Q: The target is a DUF1367 family protein from Pseudomonadota.

Target sequence: MPTIWGIRDGYALRPYRKFATALEDIPEGARLRIKIDKDRNGKFSALFHVMLGLIADAVNSGPATTSIEALKKWVKIKKGHYDVVKLPTPLADGTTHAVDYHSTSFNKMGEDEFHEFCRDACELIRAELAPWIAESPKWKEAMDILNSILPEAA

Starting minibinder sequence: SRREEIRAVIAEFRREAAERVAAILARYGATEEERREAEELIERMARRLQAYLESNPDMDNEDIEDFMEMVLIFIEIYVERRLRQARR

This is the structural model for those sequences.
């Protein structure tokens, strides 16, 4: 079942019109389990992922290989967005601990954790990653995404 | 009022963008035309950001600051890229 977006309307949840046909697949009177997540700064997430994509493209032009997910993990590692947990038993290679990275799903993060990650990510991008972004061959795609996030006034 | 808060945020955005962009322009020895282009970009982005904030009155100050910082970073990278491209 895909995610359905909507708004709170008093005691009801009203799906946006573009999801109307998704509800038609649910029988009338059906009992439903509903998970409600507040939308949060989705334009920041979109812009952040654009910048990570540009970085990945620049790195992948050379001998190394990376991904957007690897870069998000890099932010977590550099800024401590993880817990170290002890394994119930050691792995075959003797490893006794694992790293449990915090979620970067903005809908699941606590508000203070969300802002801390945003500030940390911005700091790292500006300080360490901007030269890679500036050299990316995908600049046009980035501009198209920026224009969709912050369109010019009509 | 909220309107006054948005105006103050946009004034700070303009000051910060001008400062960051001026440092980049100085580093590349930008021409007068390149300086005007960058100033026009800052003003255009400030207007778009203001319209966005006015359409989203429920954003708290930390959300606004985070979003503003990302837009500032994008402006810096855009200006630097344009200056580098012109010098190749």
């Amino acid at each position: 079942m895909p995610t359905i977006w909507g708004i709170r309307d008093g005691y009801a949840l009203r799906p946006y019109r573009k999801f109307a046909t998704a509800l038609e697949d649910i029988p009338e009177g059906a009992r439903l389990r509903i998970k409600i997540d507040k939308d949060r700064n989705g334009k920041f997430s979109a812009l952040f992922h654009v910048m990570l994509g540009l970085i990945a493209d620049a790195v992948n032009s050379g001998p190394a290989t990376t991904s957007i997910e690897a870069l998000k993990k890099w932010v977590k590692i550099k800024k401590g967005h993880y817990d170290v947990v002890k394994l119930p038993t050691p792995l075959a290679d003797g490893t006794t601990h694992a790293v449990d990275y915090h979620s970067t799903s903005f809908n699941k993060m606590g508000e203070d954790e969300f802002h801390e990650f945003c500030r940390d990510a911005c700091e790292l991008i500006r300080a360490e990653l901007a030269p890679w972004i500036a050299e990316s061959p995908k600049w046009k795609e980035a501009m198209d995404i920026l224009n969709s996030i912050l369109p010019e006034a009509a | 009022s909220r309107r006054e808060e948005i105006r103050a945020v946009i004034a700070e955005f303009r000051r910060e963008a001008a400062e960051r962009v001026a440092a980049i322009l100085a580093r590349y020895g930008a021409t007068e035309e390149e300086r005007r282009e960058a100033e026009e970009l800052i003003e255009r982005m400030a207007r778009r950001l203001q319209a966005y904030l006015e359409s989203n009155p429920d954003m708290d100050n930390e959300d606004i600051e985070d979003f503003m910082e990302m837009v500032l970073i994008f402006i810096e990278i855009y200006v630097e890229r344009r200056l580098r491209q012109a010098r190749r």

All structures and outcomes discussed here are computed predictions that no measurement has verified.

Might the binder's Arg20Asp variant be expected to bind the target more poorly?

A: Yes, poorer binding is expected. Arg20, in the binder's first helix, lies against target Arg126 despite their shared positive charge. Aspartate looks complementary, yet the variant has no reliable bound structure. The long arginine may supply a contact that the short acid cannot.

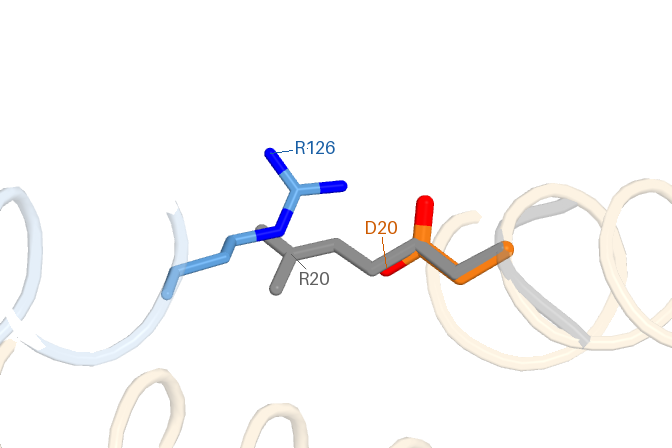
Arg20Asp is overlaid on the starting pose near target Arg126, with the old side chain gray, the new one orange and target residues blue. These views use one predicted model apiece and draw its polar contacts as dashes; only those that persist from model to model count as bonds in the text.

Q: Does Asp66Ala reduce the binder's predicted affinity?

A: Yes, it seems to decrease in the model. Asp66, in the binder's third helix, hydrogen-bonds to target His115. Alanine cannot make that bond and offers little surface in exchange, which may be why its binding position is uncertain.

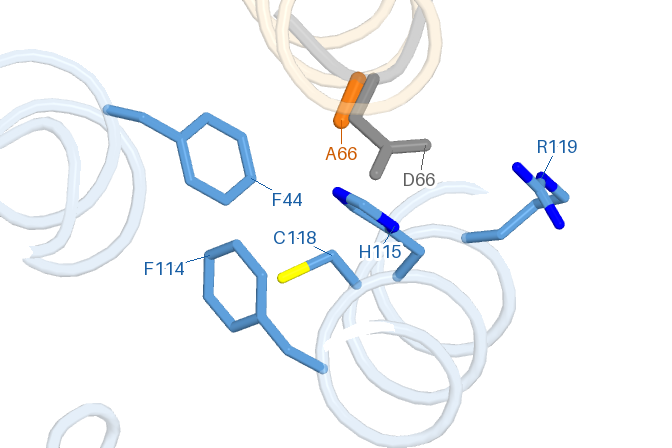
Asp66Ala is shown with target Phe44, His115, Cys118 and Arg119.

Q: Say whether Ile77Lys raises predicted binding.

A: It doesn't; it lowers it in the model. Ile77, also in the third helix, nestles among target Ala130, Ile133, Ala134 and Trp139. Lysine yields no dependable complex, plausibly because burying a charge in this nonpolar patch is costly.

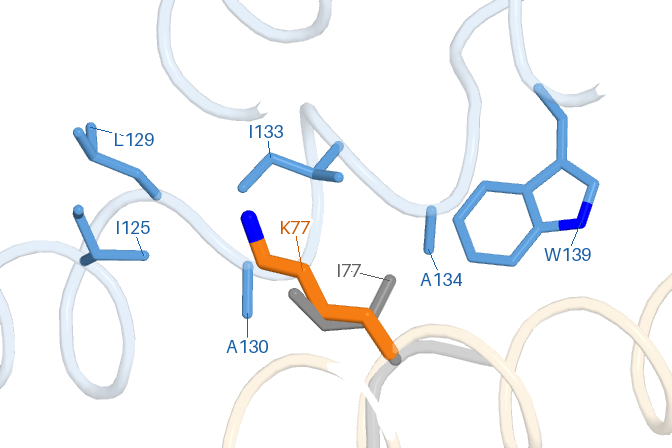
Ile77Lys is overlaid on the starting pose beside target Ala130, Ile133, Ala134 and Trp139.

Q: Could Phe67Tyr boost binding?

A: No, it is predicted to reduce it. Phe67, on the third helix, rests against target Lys43, Phe44, Ile149 and Leu150. Tyrosine adds a hydroxyl that may suit these largely oily surroundings poorly, though the variant's placement is too uncertain to confirm that.

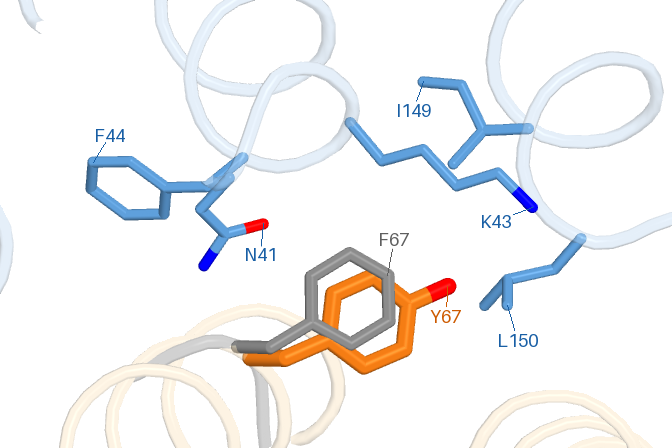
Phe67Tyr is overlaid on the starting pose near target Lys43, Phe44, Ile149 and Leu150.

Q: In the computational model, does Phe67Gly tighten or loosen the complex?

A: It loosens the modelled complex, and no clear binding arrangement emerges. Glycine removes the side chain that meets those target residues and tends to destabilize helices. Either effect could contribute.

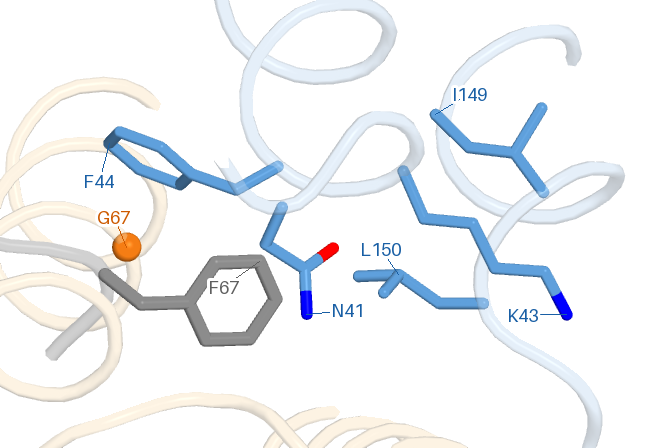
Phe67Gly is shown with target Lys43, Phe44, Ile149 and Leu150.

Q: Might Glu76Asn be expected to bind more poorly?

A: No; predicted binding is similar, so the starting design remains the current lead. Glu76, on the third helix, forms a salt bridge with target Arg126, which asparagine only grazes. Binder Glu69 picks up a bridge to that arginine, perhaps compensating.

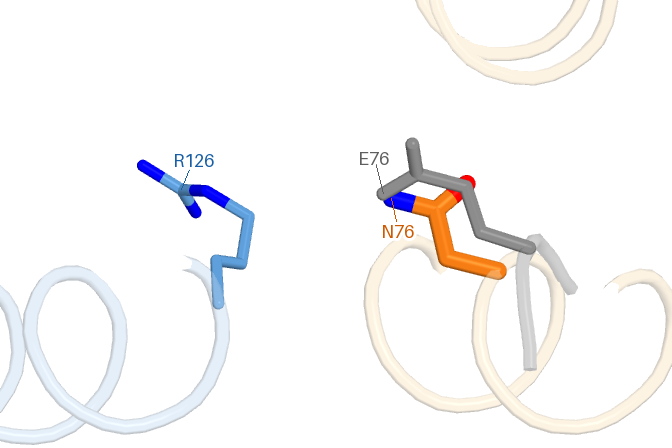
Glu76Asn is shown beside target Arg126.

Q: Does Tyr78Glu reduce predicted affinity?

A: No, computed affinity increases greatly, and this variant becomes the current lead. Tyr78, on the third helix, leans on target Trp139 and Met143. Glutamate keeps the methionine contact and hydrogen-bonds to Trp139, whose ring NH is a natural partner for a carboxylate.

Elsewhere, binder Arg48 engages target Asn147 more fully and binder Tyr52 trades target Lys43 for Leu47, while contacts with target Ile149 and Pro151 drop away. The gain may reflect both the new bond and this resettling.

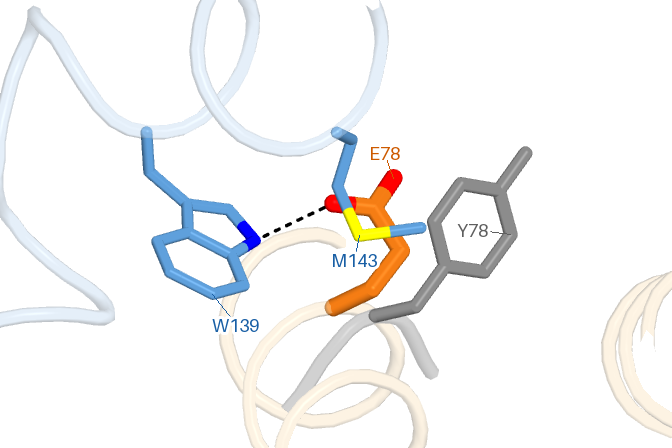
Tyr78Glu is shown with target Trp139 and Met143.

Q: Say whether adding Glu69Tyr to that lead raises predicted binding.

A: It doesn't; the prediction is for weaker binding. Glu69, on the third helix, sits against target Cys122, whereas the larger tyrosine hardly reaches it. Poorer packing may be responsible, and a new salt bridge from binder Arg88 to target Glu135 does not rescue the variant.

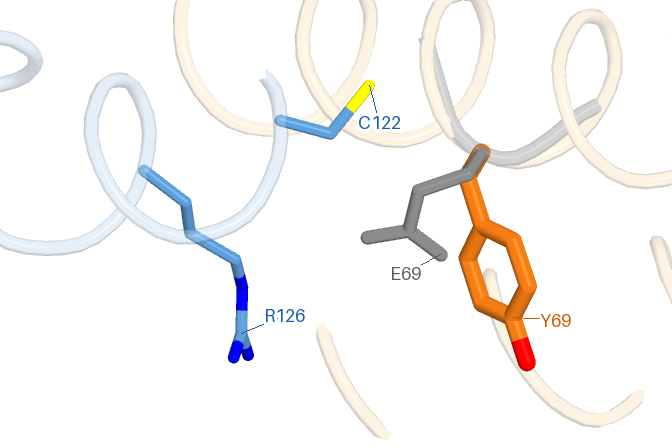
Glu69Tyr is shown with target Cys122 and Arg126.

Q: Could Phe74Leu strengthen binding?

A: No, a large loss is predicted. From the third helix, Phe74 reaches a hydrophobic cluster of target Met51, Leu54, Ile55, Trp139, Met143 and Leu146. Leucine retains only Met51, Trp139 and Leu146. Being nonpolar is apparently insufficient here without the ring's breadth and reach.

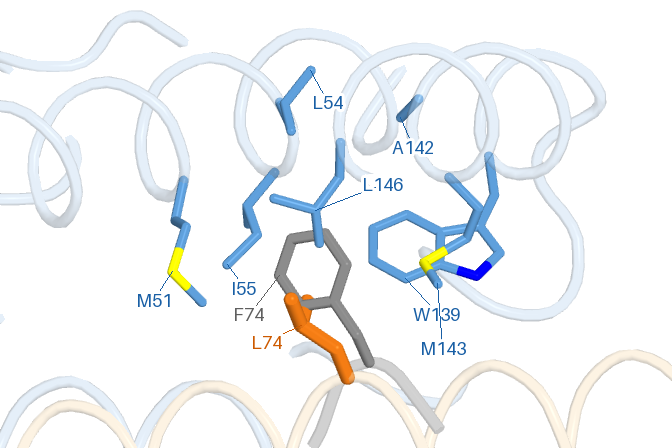
Phe74Leu is shown among target Met51, Leu54, Ile55, Trp139, Met143 and Leu146.

Q: In the model, does Glu65Asp tighten or loosen the complex?

A: Neither; modelled binding is about the same. Although position 65 lies on the binder's third helix, neither acid makes lasting contact with the target, so shortening it probably matters little. The lead keeps glutamate.

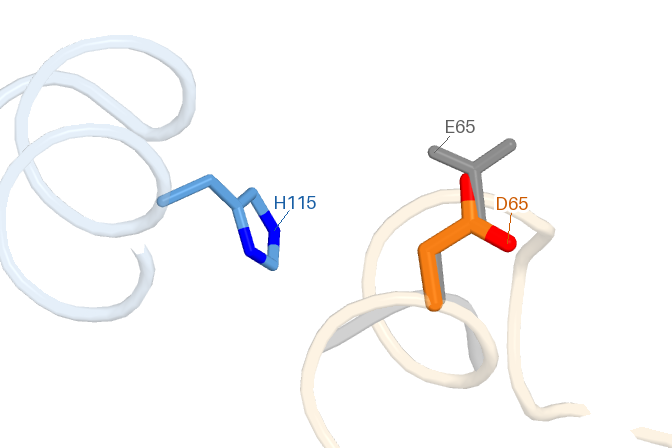
Glu65Asp is shown with target His115.

Q: Might Phe67Tyr be expected to bind more poorly now that the binder carries Glu78?

A: Yes, much poorer binding is expected. In the current lead, Phe67 touches target Phe44, Leu47, Met51 and Leu150. Tyrosine loses Leu47 and Met51 and meets Ile149 instead. Its hydroxyl may keep the ring from settling into the nonpolar site, consistent with its effect on the starting design.

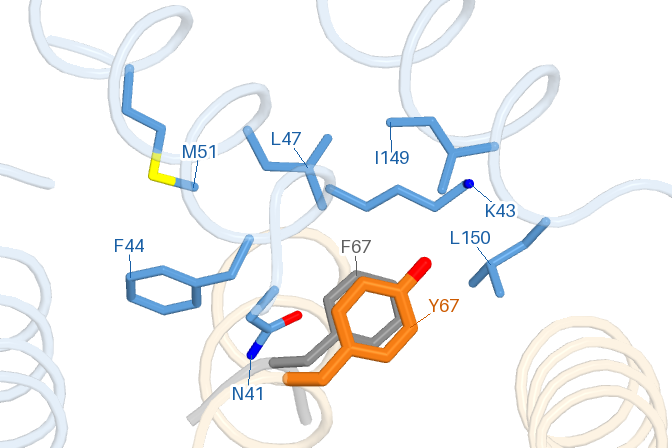
Phe67Tyr is shown with target Phe44, Leu47, Met51, Ile149 and Leu150.

Q: Does Phe67Val reduce predicted affinity?

A: No, it seems steady in the model, and the lead keeps phenylalanine. Valine holds on to target Phe44 and Leu47 while giving up Met51 and Leu150. Taken with tyrosine and glycine, this suggests the position needs a nonpolar side chain, though not necessarily a ring.

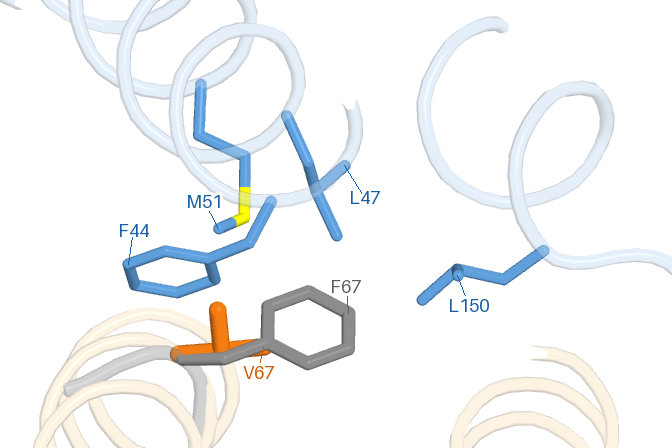
Phe67Val is shown with target Phe44, Leu47, Met51 and Leu150.

Q: Say whether Asp58Thr raises predicted binding.

A: It doesn't; computed binding is flat, and the mutation is not kept. Asp58, in the loop before the binder's third helix, merely brushes target Asn41, and threonine has no consistent partner. There seems little to lose here.

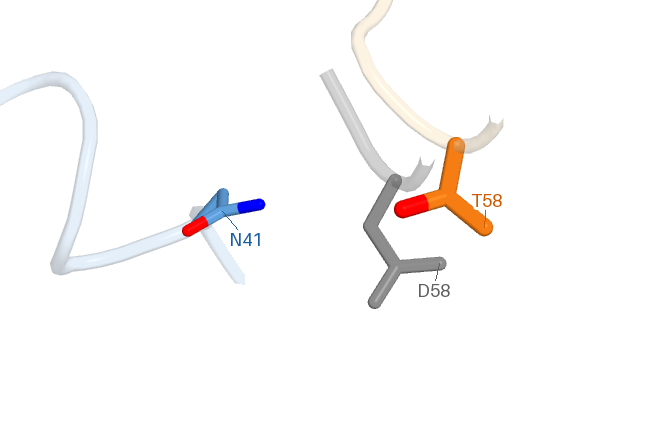
Asp58Thr is shown near target Asn41.

Q: Could Ile73Trp boost binding?

A: No, it is predicted to reduce binding sharply. Ile73, on the third helix, fits against target Cys122 and Arg126. With tryptophan, the binder cannot be placed reliably. The bulky double ring may crowd a spot where the helices approach closely.

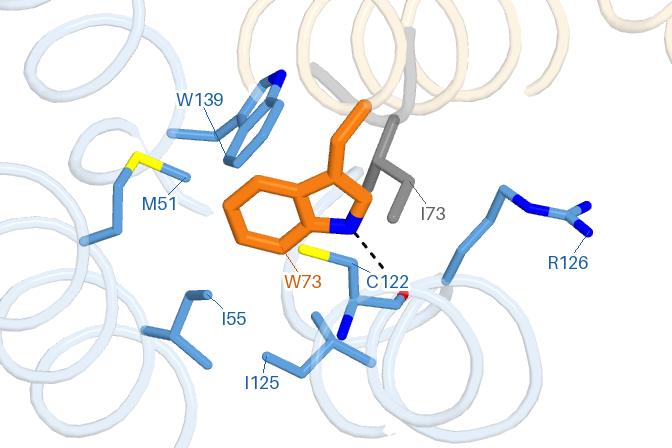
Ile73Trp is shown with target Met51, Cys122, Ile125 and Arg126.

Q: In the model, does Ile77Gln tighten or loosen the complex?

A: It loosens the modelled complex greatly. Isoleucine's fit against target Ala130, Ile133, Ala134 and Trp139 gives way to an ill-defined arrangement. Since neutral glutamine and charged lysine both fare badly, the likely problem is polarity in general.

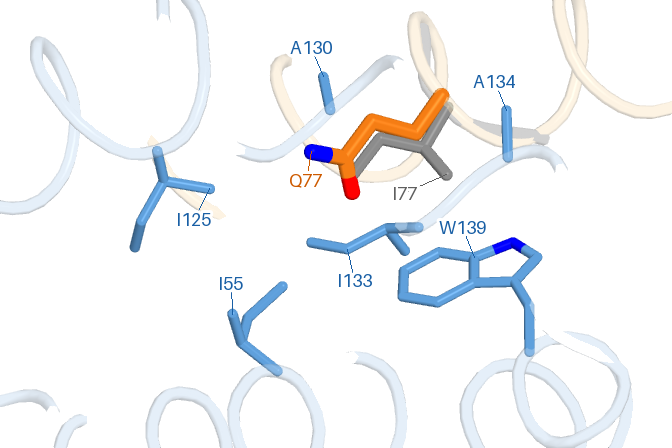
Ile77Gln is overlaid on the current lead's pose beside target Ala130, Ile133, Ala134 and Trp139.

Q: Might Asp66Ile be expected to bind more poorly?

A: No; it is expected to bind better, and it joins Tyr78Glu in the current lead. Asp66 touches target Phe44, His115 and Cys118 and hydrogen-bonds to the histidine. Isoleucine gives up the bond but keeps those neighbours and adds Phe48 and Arg119. Salt bridges also form from binder Glu62 and Arg88 to target Arg119 and Glu135, respectively.

Broader nonpolar packing may repay the lost bond in a way that little alanine cannot, although the alanine variant also lacks Glu78.

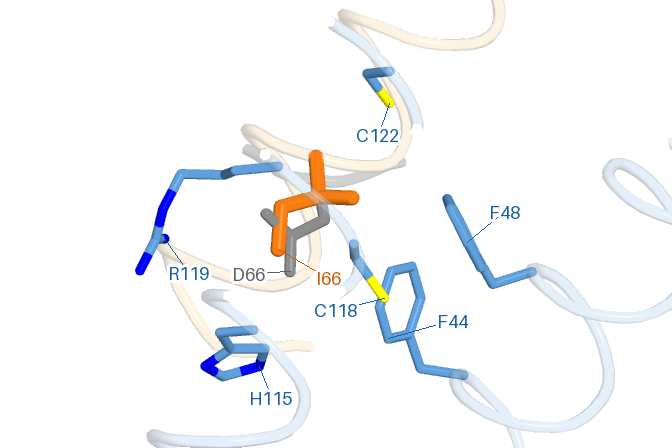
Asp66Ile is shown with target Phe44, Phe48, His115, Cys118 and Arg119.

Q: Does Ser55Arg reduce predicted affinity?

A: No, computed affinity seems steady, so serine stays. Ser55, in the binder's second helix, has no regular target partner. Arginine reaches target Pro151, while binder Glu76 loses its packing against target Arg126. The added peripheral contact apparently brings no net benefit.

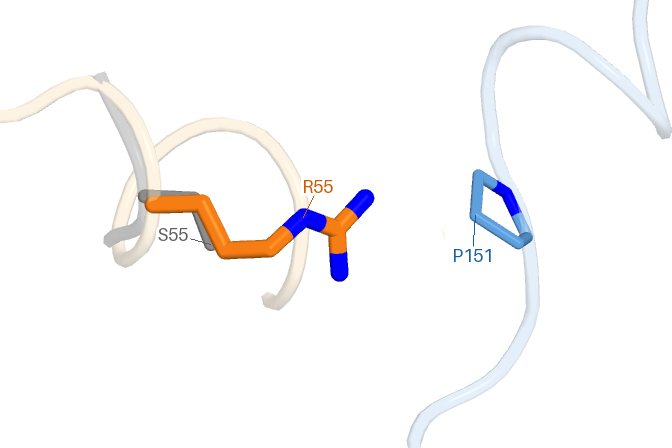
Ser55Arg is shown beside target Pro151.

Q: Which design ranks best overall?

A: The one carrying Asp66Ile and Tyr78Glu. It is predicted to bind far better than the start, and its interface is modelled with confidence.

Final sequence: SRREEIRAVIAEFRREAAERVAAILARYGATEEERREAEELIERMARRLQAYLESNPDMDNEDIEIFMEMVLIFIEIEVERRLRQARR

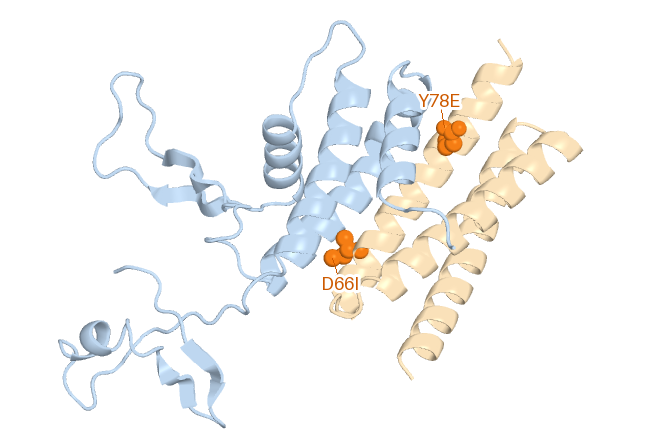
The whole final complex shows the target in pale blue and the binder in pale orange, with the Asp66Ile and Tyr78Glu side chains as orange spheres.

Q: What does this target want from a binder?

A: The predictions favor a hydrophobic stripe along the binder's third helix. That means isoleucine at 66 against target Phe44 and Phe48, phenylalanine or valine at 67 against target Leu47, and a compact isoleucine at 73 beside target Cys122. Further along, they favor phenylalanine at 74 in the cluster around target Met51, and isoleucine at 77 against target Ile133 and Trp139. Binder Met70 also lies in this stripe, though no variant tests it.

Around the stripe, the predictions favor glutamate at 78 to hydrogen-bond with target Trp139, along with keeping binder Arg20 and Glu69. Binder positions 55, 58, 65 and 76 tolerate the mutations tried. The changes to avoid, on these predictions, are polar residues at 77, tyrosine or glycine at 67, tryptophan at 73, and shrinking 66 to alanine or 74 to leucine.